Researcher: The target is a DUF982 domain-containing protein from Alphaproteobacteria.

Target sequence: MAEHAIHPPIHLVTHPDEPVRSLEAAAKVIRRHAGDQLDRKAEHVLHQIKSAATLEQAEAAGKTFRAWAEAEGLLLVPPEDRKRA

Starting minibinder: MAKTRRERERDERAEREMLRIVRRMSKEQLMRVAERAGLSPHRQEIFREAIERAEAAGYDVQYYALRFLVAQFRKLYPGASLDELLRIVEEVA

This is the structural model for those sequences.
């Protein structure tokens, strides 16, 4: 099942205090964000997550999830100047 | 699909200008931008929750709000210039 860890954890604006640390958590994020309108990209990421059996497959799924989150504008990426200004 | 260098530079300028304006916006104004940009009710709900949670956690709400709006606008209107989103931001401001 999707119990594989995600390293490093992925930080999202919708859950700033709860970074995504597993493929299971990633799948929950996708379903919550998509609601009842899963697009093909979200379906692809969910399939990769659910199909991941090896460490290599899990790492690929995590990378695909991160790319999805970035494309959706959910990725919490602190700008370098934010912390110093 | 593929944007030219000139189009990329125009979009980058629009995004910088939008951030300058968005810095002064309330949460209600940000939600109005999302509505006028055509985000679905579900995406508006996600946006509102993200704003509220980021604020509670002490993150730069306006910065992340703009990042979300730009990402969703690009998905809704893949060929459109960010000048169109900037126009909406200017009208709401």
């Amino acid at each position: 099942m999707a119990e594989h860890a995600i390293h490093p954890p992925i930080h999202l604006v919708t859950h700033p205090d709860e970074p995504v640390r597993s493929l299971e958590a990633a799948a929950k994020v996708i379903r919550r964000h998509a609601g009842d309108q899963l697009d093909r990209k979200a379906e692809h990421v969910l399939h990769q997550i659910k199909s991941a059996a090896t460490l290599e497959q899990a790492e690929a799924a995590g990378k695909t999830f991160r790319a999805w989150a970035e494309a959706e504008g959910l990725l919490l990426v602190p700008p370098e100047d934010r912390k110093r200004a | 699909m593929a944007k030219t260098r000139r189009e990329r530079e125009r979009d980058e300028r629009a995004e910088r200008e939008m951030l300058r304006i968005v810095r002064r916006m309330s949460k209600e104004q940000l939600m109005r931008v999302a509505e006028r940009a055509g985000l679905s009710p579900h995406r508006q709900e996600i946006f509102r929750e993200a704003i509220e949670r980021a604020e509670a956690a002490g993150y730069d709400v306006q910065y992340y709000a703009l990042r979300f709006l730009v990402a969703q606008f690009r998905k809704l209107y893949p060929g459109a210039s960010l000048d169109e989103l900037l126009r909406i931001v200017e009208e709401v401001a």

Modeller: Every structure and outcome here comes from computational prediction, not from an assay.

Researcher: Binder loop residue Asp60 rests against target Arg82, while Arg67 in helix 4 grazes target Gly73, Leu75 and Val77. What does D60Q+R67A do?

Modeller: It is predicted to be severely damaging. Neither new residue keeps a steady contact, and binder Ala50, Ala57 and Tyr59 lose target Val13, Pro16 and Leu76, respectively. Despite gains elsewhere, this loosening of nonpolar packing may explain the decline.

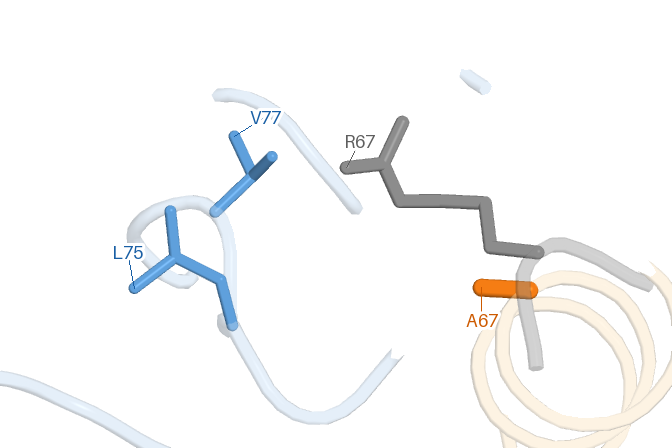
R67A near target Leu75 and Val77, with the old side chain gray, the new one orange and target residues blue. Here and below, any dashes link polar atoms that lie close in one sampled model; the description keeps to bonds found in a majority of the models.

Researcher: What about I46F+D60G+R67E? It changes the same pair plus Ile46, which lies in helix 3 against target His33.

Modeller: This mutant is also predicted to be severely damaging. The binder cannot be placed reliably, so there are no contacts to show which substitution is responsible.

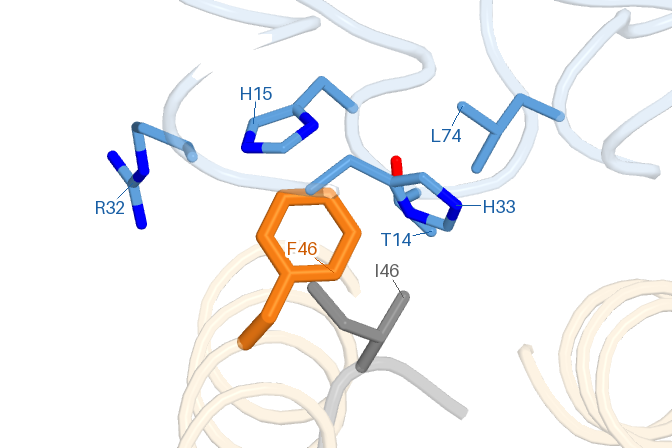
I46F with target Thr14, His15, Arg32, His33 and Leu74.

Researcher: In binder helix 4, Phe68 touches target His33 and Leu74, and Gln72 hydrogen-bonds to the backbone and side chain of target Glu72. How does F68L+Q72R fare?

Modeller: The prediction is strongly damaging, with no dependable binding arrangement. Leucine may fill the aromatic ring's space poorly, or arginine may not reproduce the amide's hydrogen bonds.

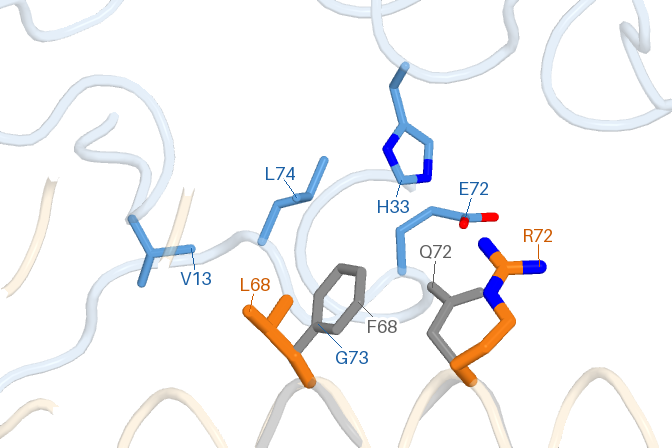
F68L+Q72R laid onto the earlier pose, near target His33, Glu72 and Leu74.

Researcher: Arg43 in binder helix 3 touches target His33 and hydrogen-bonds to its backbone. Binder loop residue Tyr59 meets target Pro16 and Leu76. What follows from R43L+Y59L?

Modeller: It is predicted to be advantageous and becomes the template for further substitutions. Leu59 keeps both nonpolar partners, while Leu43 only brushes target His33, and binder Ala50 loses target Val13. These contacts do not explain the gain.

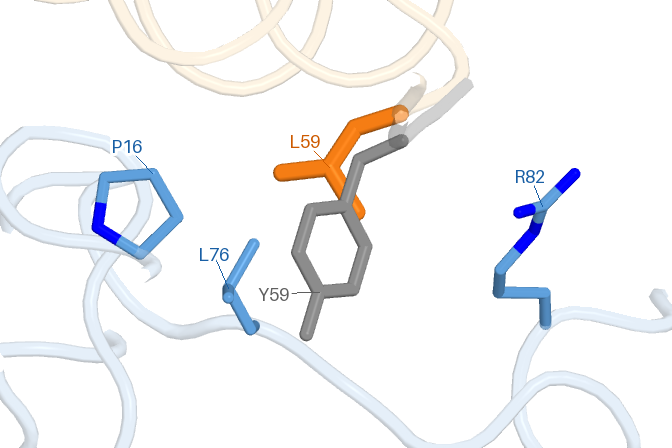
Y59L with target Pro16, Leu76 and Arg82.

Researcher: In this template, His42 of helix 3 hydrogen-bonds to the target backbone at Arg32, His33 and Gly35, and Tyr63 of helix 4 leans on target Arg82. And H42R+Y63E?

Modeller: That pair is predicted to be highly damaging and leaves the binder's placement uncertain. Histidine's compact ring may suit that backbone in a way the long, flexible arginine cannot, though its effect is not isolated.

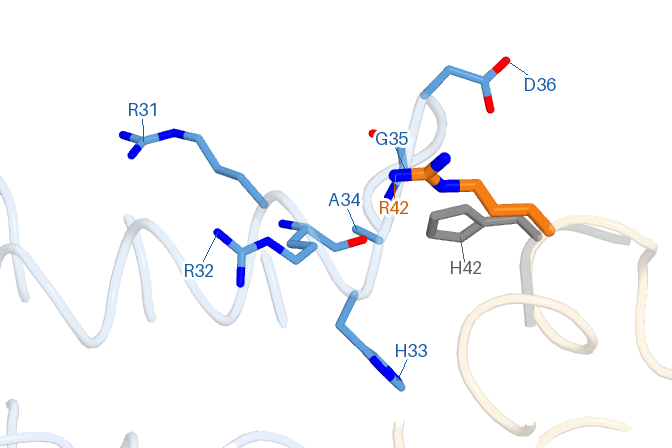
H42R laid onto the earlier pose, beside target Arg32, His33 and Gly35.

Researcher: Suppose H42A+F68Y changes that histidine together with the phenylalanine against target His33 and Leu74?

Modeller: The predicted effect is severely damaging. The binder shifts: Ala42 has no stable partner, Tyr68 lies against target Val13 and Thr14, and binder Tyr64 loses its hydrogen bond to the backbone of target Val77. Removing a polar anchor, adding a hydroxyl at a packed site, or both could cause the move.

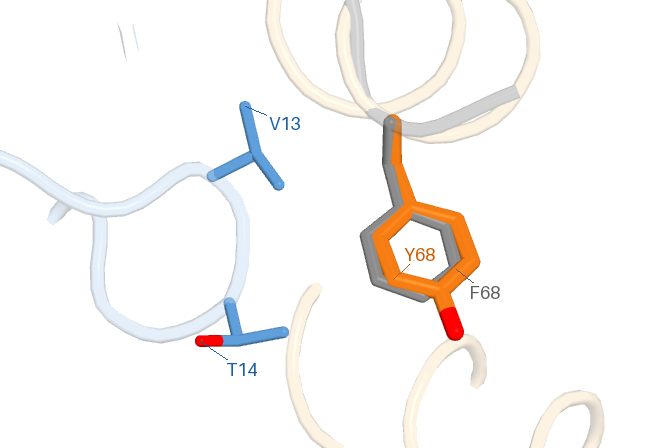
F68Y near target Val13 and Thr14, with the old binder laid onto the new pose.

Researcher: Along binder helix 3, Arg53 contacts target Pro16, and Ala54 scarcely reaches target Val13. What happens with R53E+A54V?

Modeller: This is predicted to be advantageous, and both substitutions join the template. Glu53 touches target Thr14 and Pro16, while binder Val54 and Ala50 both settle against target Val13. Valine's extra methyl groups plausibly fill a hydrophobic gap, although the glutamate may also contribute.

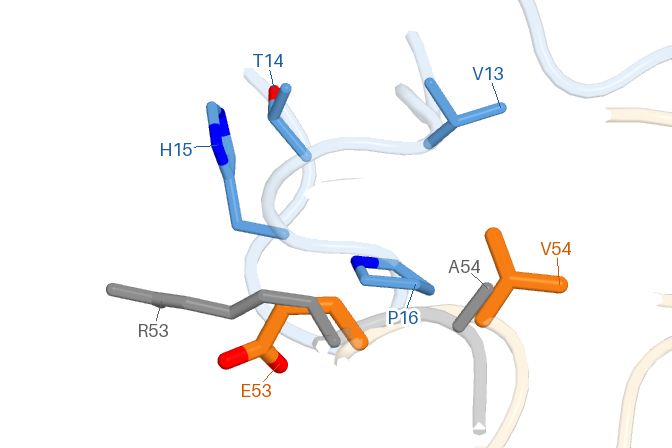
R53E+A54V with target Val13, Thr14, His15 and Pro16.

Researcher: E53A+L59Y+Y64N replaces that glutamate, the loop leucine now touching only target Leu76, and Tyr64 in helix 4. That tyrosine contacts target Val13, Leu76 and Val77 and hydrogen-bonds to the Val77 backbone. What is the outcome?

Modeller: The combination is predicted to be advantageous and becomes the template. Ala53 keeps target Pro16, and the restored Tyr59 spreads across target Pro16, Leu76, Pro78 and Pro79. Asn64 retains target Val13 and the backbone bond, while binder Tyr63 gains target Val77. A smaller residue at 64 may let the loop's ring settle among the prolines, but no substitution can be credited alone.

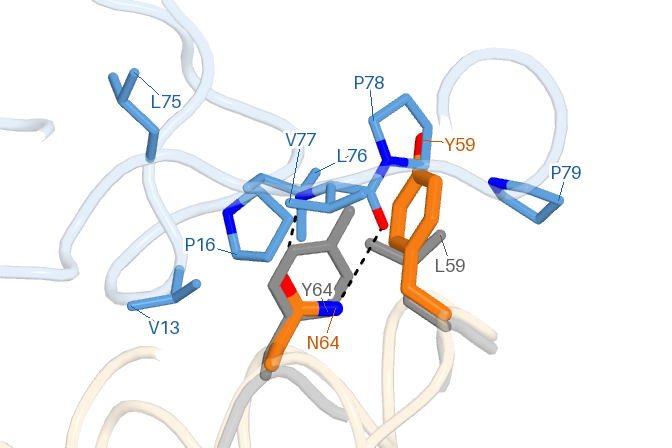
Y64N+L59Y with target Val13, Pro16, Leu76, Val77, Pro78 and Pro79.

Researcher: Glu45 in binder helix 3 has no steady partner, while Lys75 in helix 4 forms salt bridges with target Asp39 and Glu72. How does E45W+K75Y compare?

Modeller: It is predicted to be damaging. Trp45 reaches target Arg32, and Tyr75 hydrogen-bonds to target Asp39 and touches target Lys41. These contacts probably fail to make up for losing a positive charge between acidic residues.

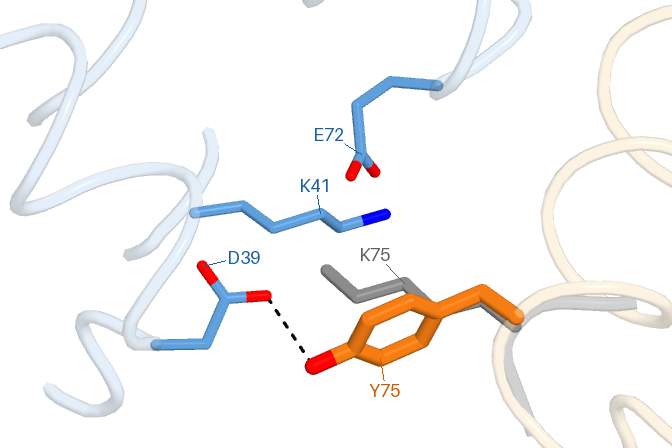
K75Y with target Asp39, Lys41 and Glu72.

Researcher: And H42R+A53S+K75R? Binder His42 now bonds to the backbone of target Arg32 and His33, Ala53 touches target Pro16, and Lys75 bridges those acids.

Modeller: Damaging is the prediction here too. Of those bonds, Arg42 keeps only the one to target Arg32, and Arg75 only the bridge to target Glu72. Ser53 adds a hydrogen bond to the backbone of target Thr14, but binder Phe68 trades target His33 for Gly73. The arginines seem to fit these polar sites less well, suggesting that shape matters alongside charge.

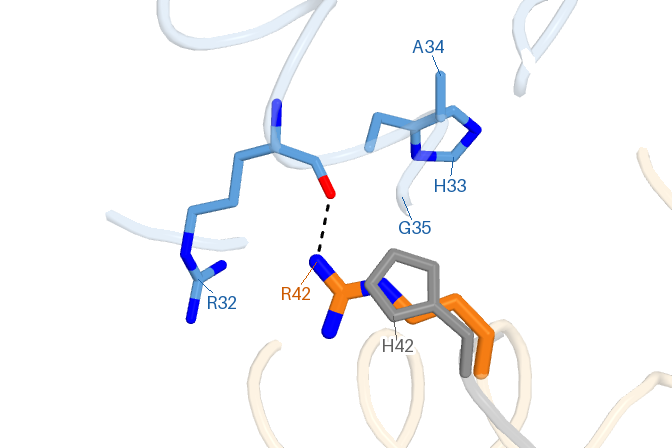
H42R with target Arg32, His33, Ala34 and Gly35.

Researcher: Arg23 in binder helix 1 sits near the like-charged target Arg82, and Tyr59 covers the target's Leu76 and nearby prolines. What does R23K+Y59F give?

Modeller: It is predicted to be tolerated, with no real change, so the template stays. Lys23 has no lasting contact, and Phe59 keeps all the tyrosine's partners, suggesting that the hydroxyl is dispensable.

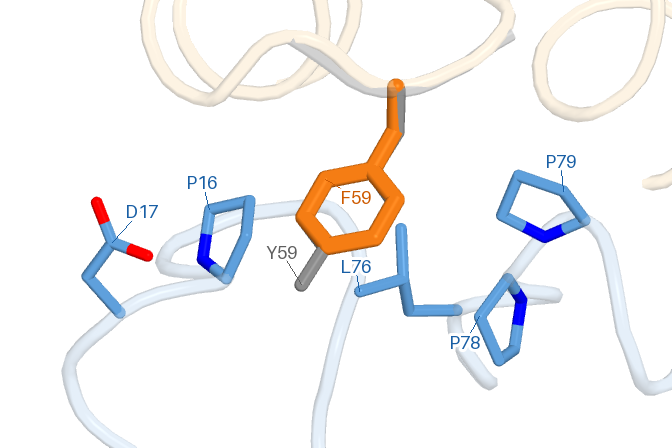
Y59F with target Pro16, Leu76, Pro78 and Pro79.

Researcher: Binder Ala50, in helix 3, touches target Val13 and Thr14, Val54 shares that valine, and Gln72 hydrogen-bonds to target Glu72. What about A50S+V54M+Q72E?

Modeller: This mutant is predicted to be damaging. Ser50 loses target Thr14, Met54 reaches target Leu76 as well as Val13, and binder Phe68 loses target His33. The binder's new Glu72 gives up the hydrogen bonds and faces the target's Glu72, so repulsion is a likely contributor.

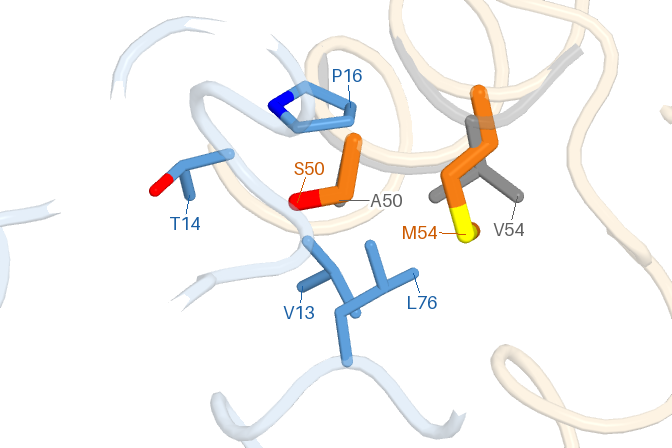
V54M+A50S with target Val13, Thr14, Pro16 and Leu76.

Researcher: How does V54A+A57N do? In helix 3, Val54 meets target Val13 and Ala57 meets target Pro16.

Modeller: The pair is predicted to be severely damaging. Asn57 still touches the proline, but Ala54 no longer holds any contact. Reopening the hydrophobic gap would fit the earlier gain with valine, though a polar amide against proline may also cost something.

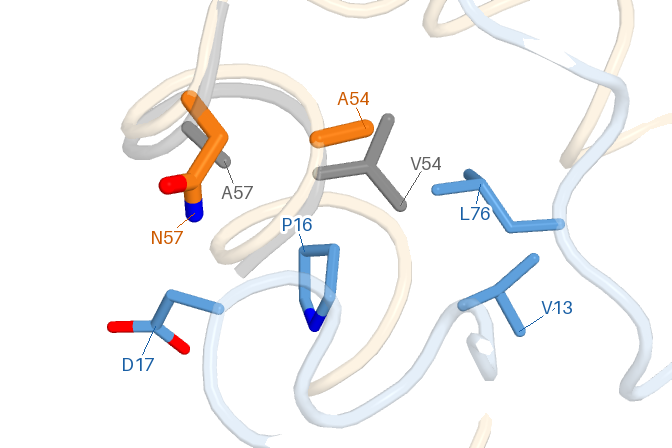
A57N+V54A with target Val13, Pro16, Asp17 and Leu76.

Researcher: In the current template, Asp60 forms a salt bridge with target Arg82, and Arg67 lies against target Val77. What comes of D60G+R67N?

Modeller: It is predicted to be tolerated, about level with the template, which is kept. Gly60 loses the bridge, Asn67 just skims target Gly73 and Leu75, and binder Asn64 gains packing against target Val77. Neither original side chain seems essential here. The earlier losses involving these positions may reflect different replacements or a different template.

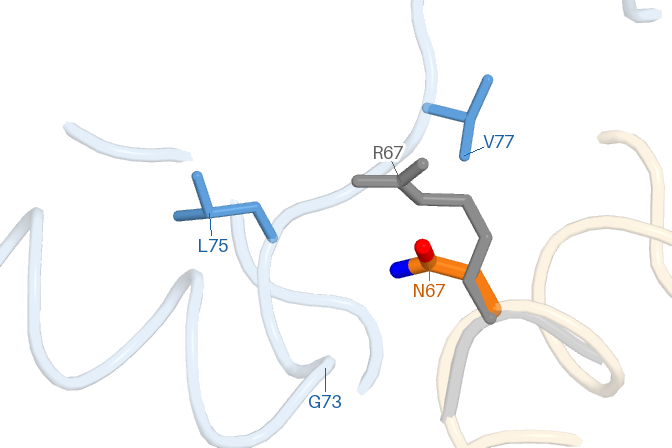
R67N with target Gly73, Leu75 and Val77.

Researcher: And A53Y+D60N, changing the alanine on target Pro16 and that same bridging aspartate?

Modeller: Together they are predicted to be damaging. Tyr53 touches target Thr14 and Pro16, binder Ala50 loses that threonine, and Asn60 only grazes target Pro79. Since the bridge was dispensable in the previous mutant, crowding by the tyrosine is a plausible cause.

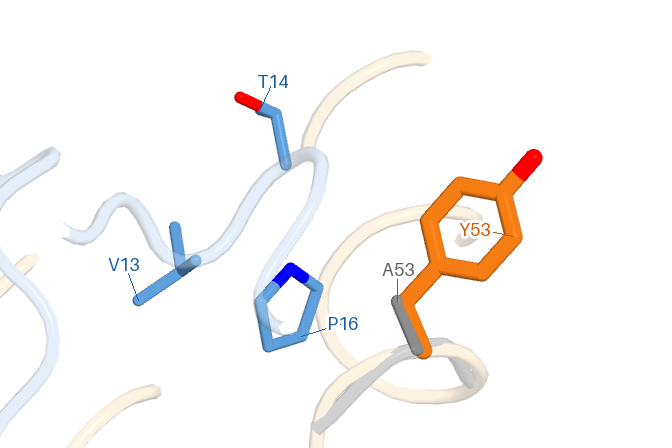
A53Y with target Val13, Thr14 and Pro16.

Researcher: Y59R+Y63E replaces the binder's ring among the target prolines and its ring on target Val77. How does that turn out?

Modeller: The prediction is that it is tolerated, leaving the template as it is. Arg59 keeps target Leu76 and Pro79 and hydrogen-bonds to the backbone of target Val77. Glu63 still touches that valine and forms a salt bridge with target Lys83. New polar bonds may offset the lost ring packing.

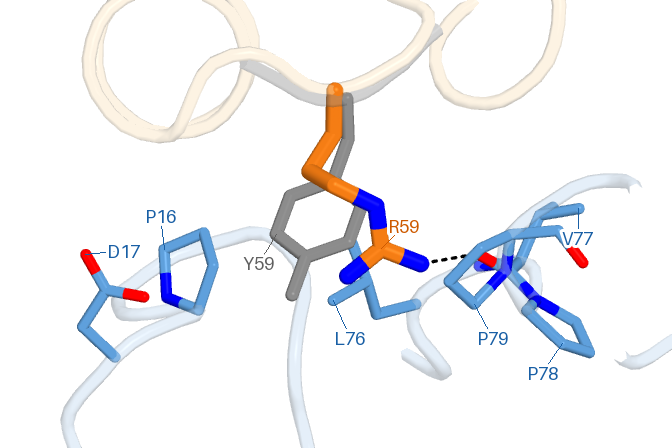
Y59R with target Pro16, Leu76, Val77, Pro78 and Pro79.

Researcher: Binder Ala50 sits against target Val13 and Thr14, and Ala71 in helix 4 against target Glu72. What does A50Y+A71Y do?

Modeller: It is predicted to be severely damaging, and no reliable complex emerges. One or both sites probably lie too close to the target to admit a bulky ring.

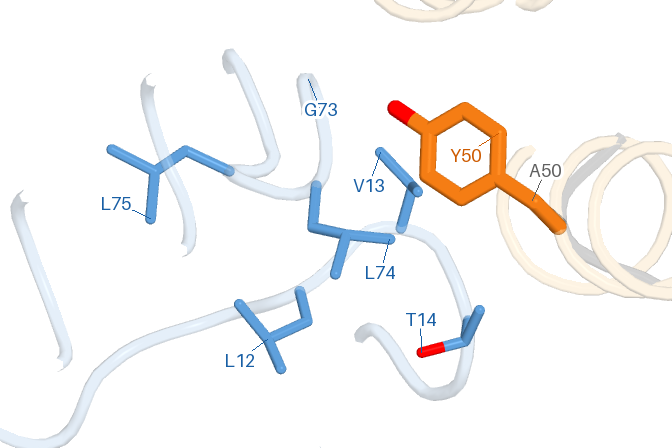
A50Y laid onto the earlier pose, near target Val13, Thr14 and Leu74.

Researcher: Which design is best overall?

Modeller: The template produced by E53A+L59Y+Y64N, which is predicted to be far better than the start. Its net substitutions are R43L+R53A+A54V+Y64N.

Final sequence: MAKTRRERERDERAEREMLRIVRRMSKEQLMRVAERAGLSPHLQEIFREAIEAVEAAGYDVQYNALRFLVAQFRKLYPGASLDELLRIVEEVA

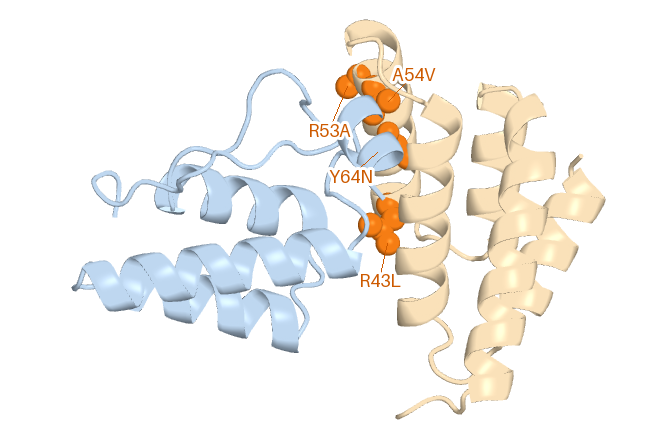
The whole final complex, with the target pale blue, the binder pale orange and side chains that differ from the start as orange spheres.

Researcher: What does this target want from a binder?

Modeller: Substitutions always came in groups, so individual preferences are inferences. The predictions favor close nonpolar packing on target Val13, Thr14 and Pro16, using alanines at binder positions 50, 53 and 57 and valine at 54. Tyrosine or phenylalanine at 59 suits the target's Leu76 and prolines, although arginine is tolerated alongside Glu63. Binder Phe68 suits target His33 and Leu74.

The favored polar anchors are binder His42 on the backbone of target Arg32 and His33, Asn64 on the backbone of target Val77, Gln72 on target Glu72, and Lys75 between target Asp39 and Glu72. Binder positions 23, 60, 63 and 67 allow some variation in the best template. The predictions argue against bulky rings at 50 and 71 together, shrinking Val54, putting an acid opposite target Glu72, and replacing binder His42, Phe68 or Lys75.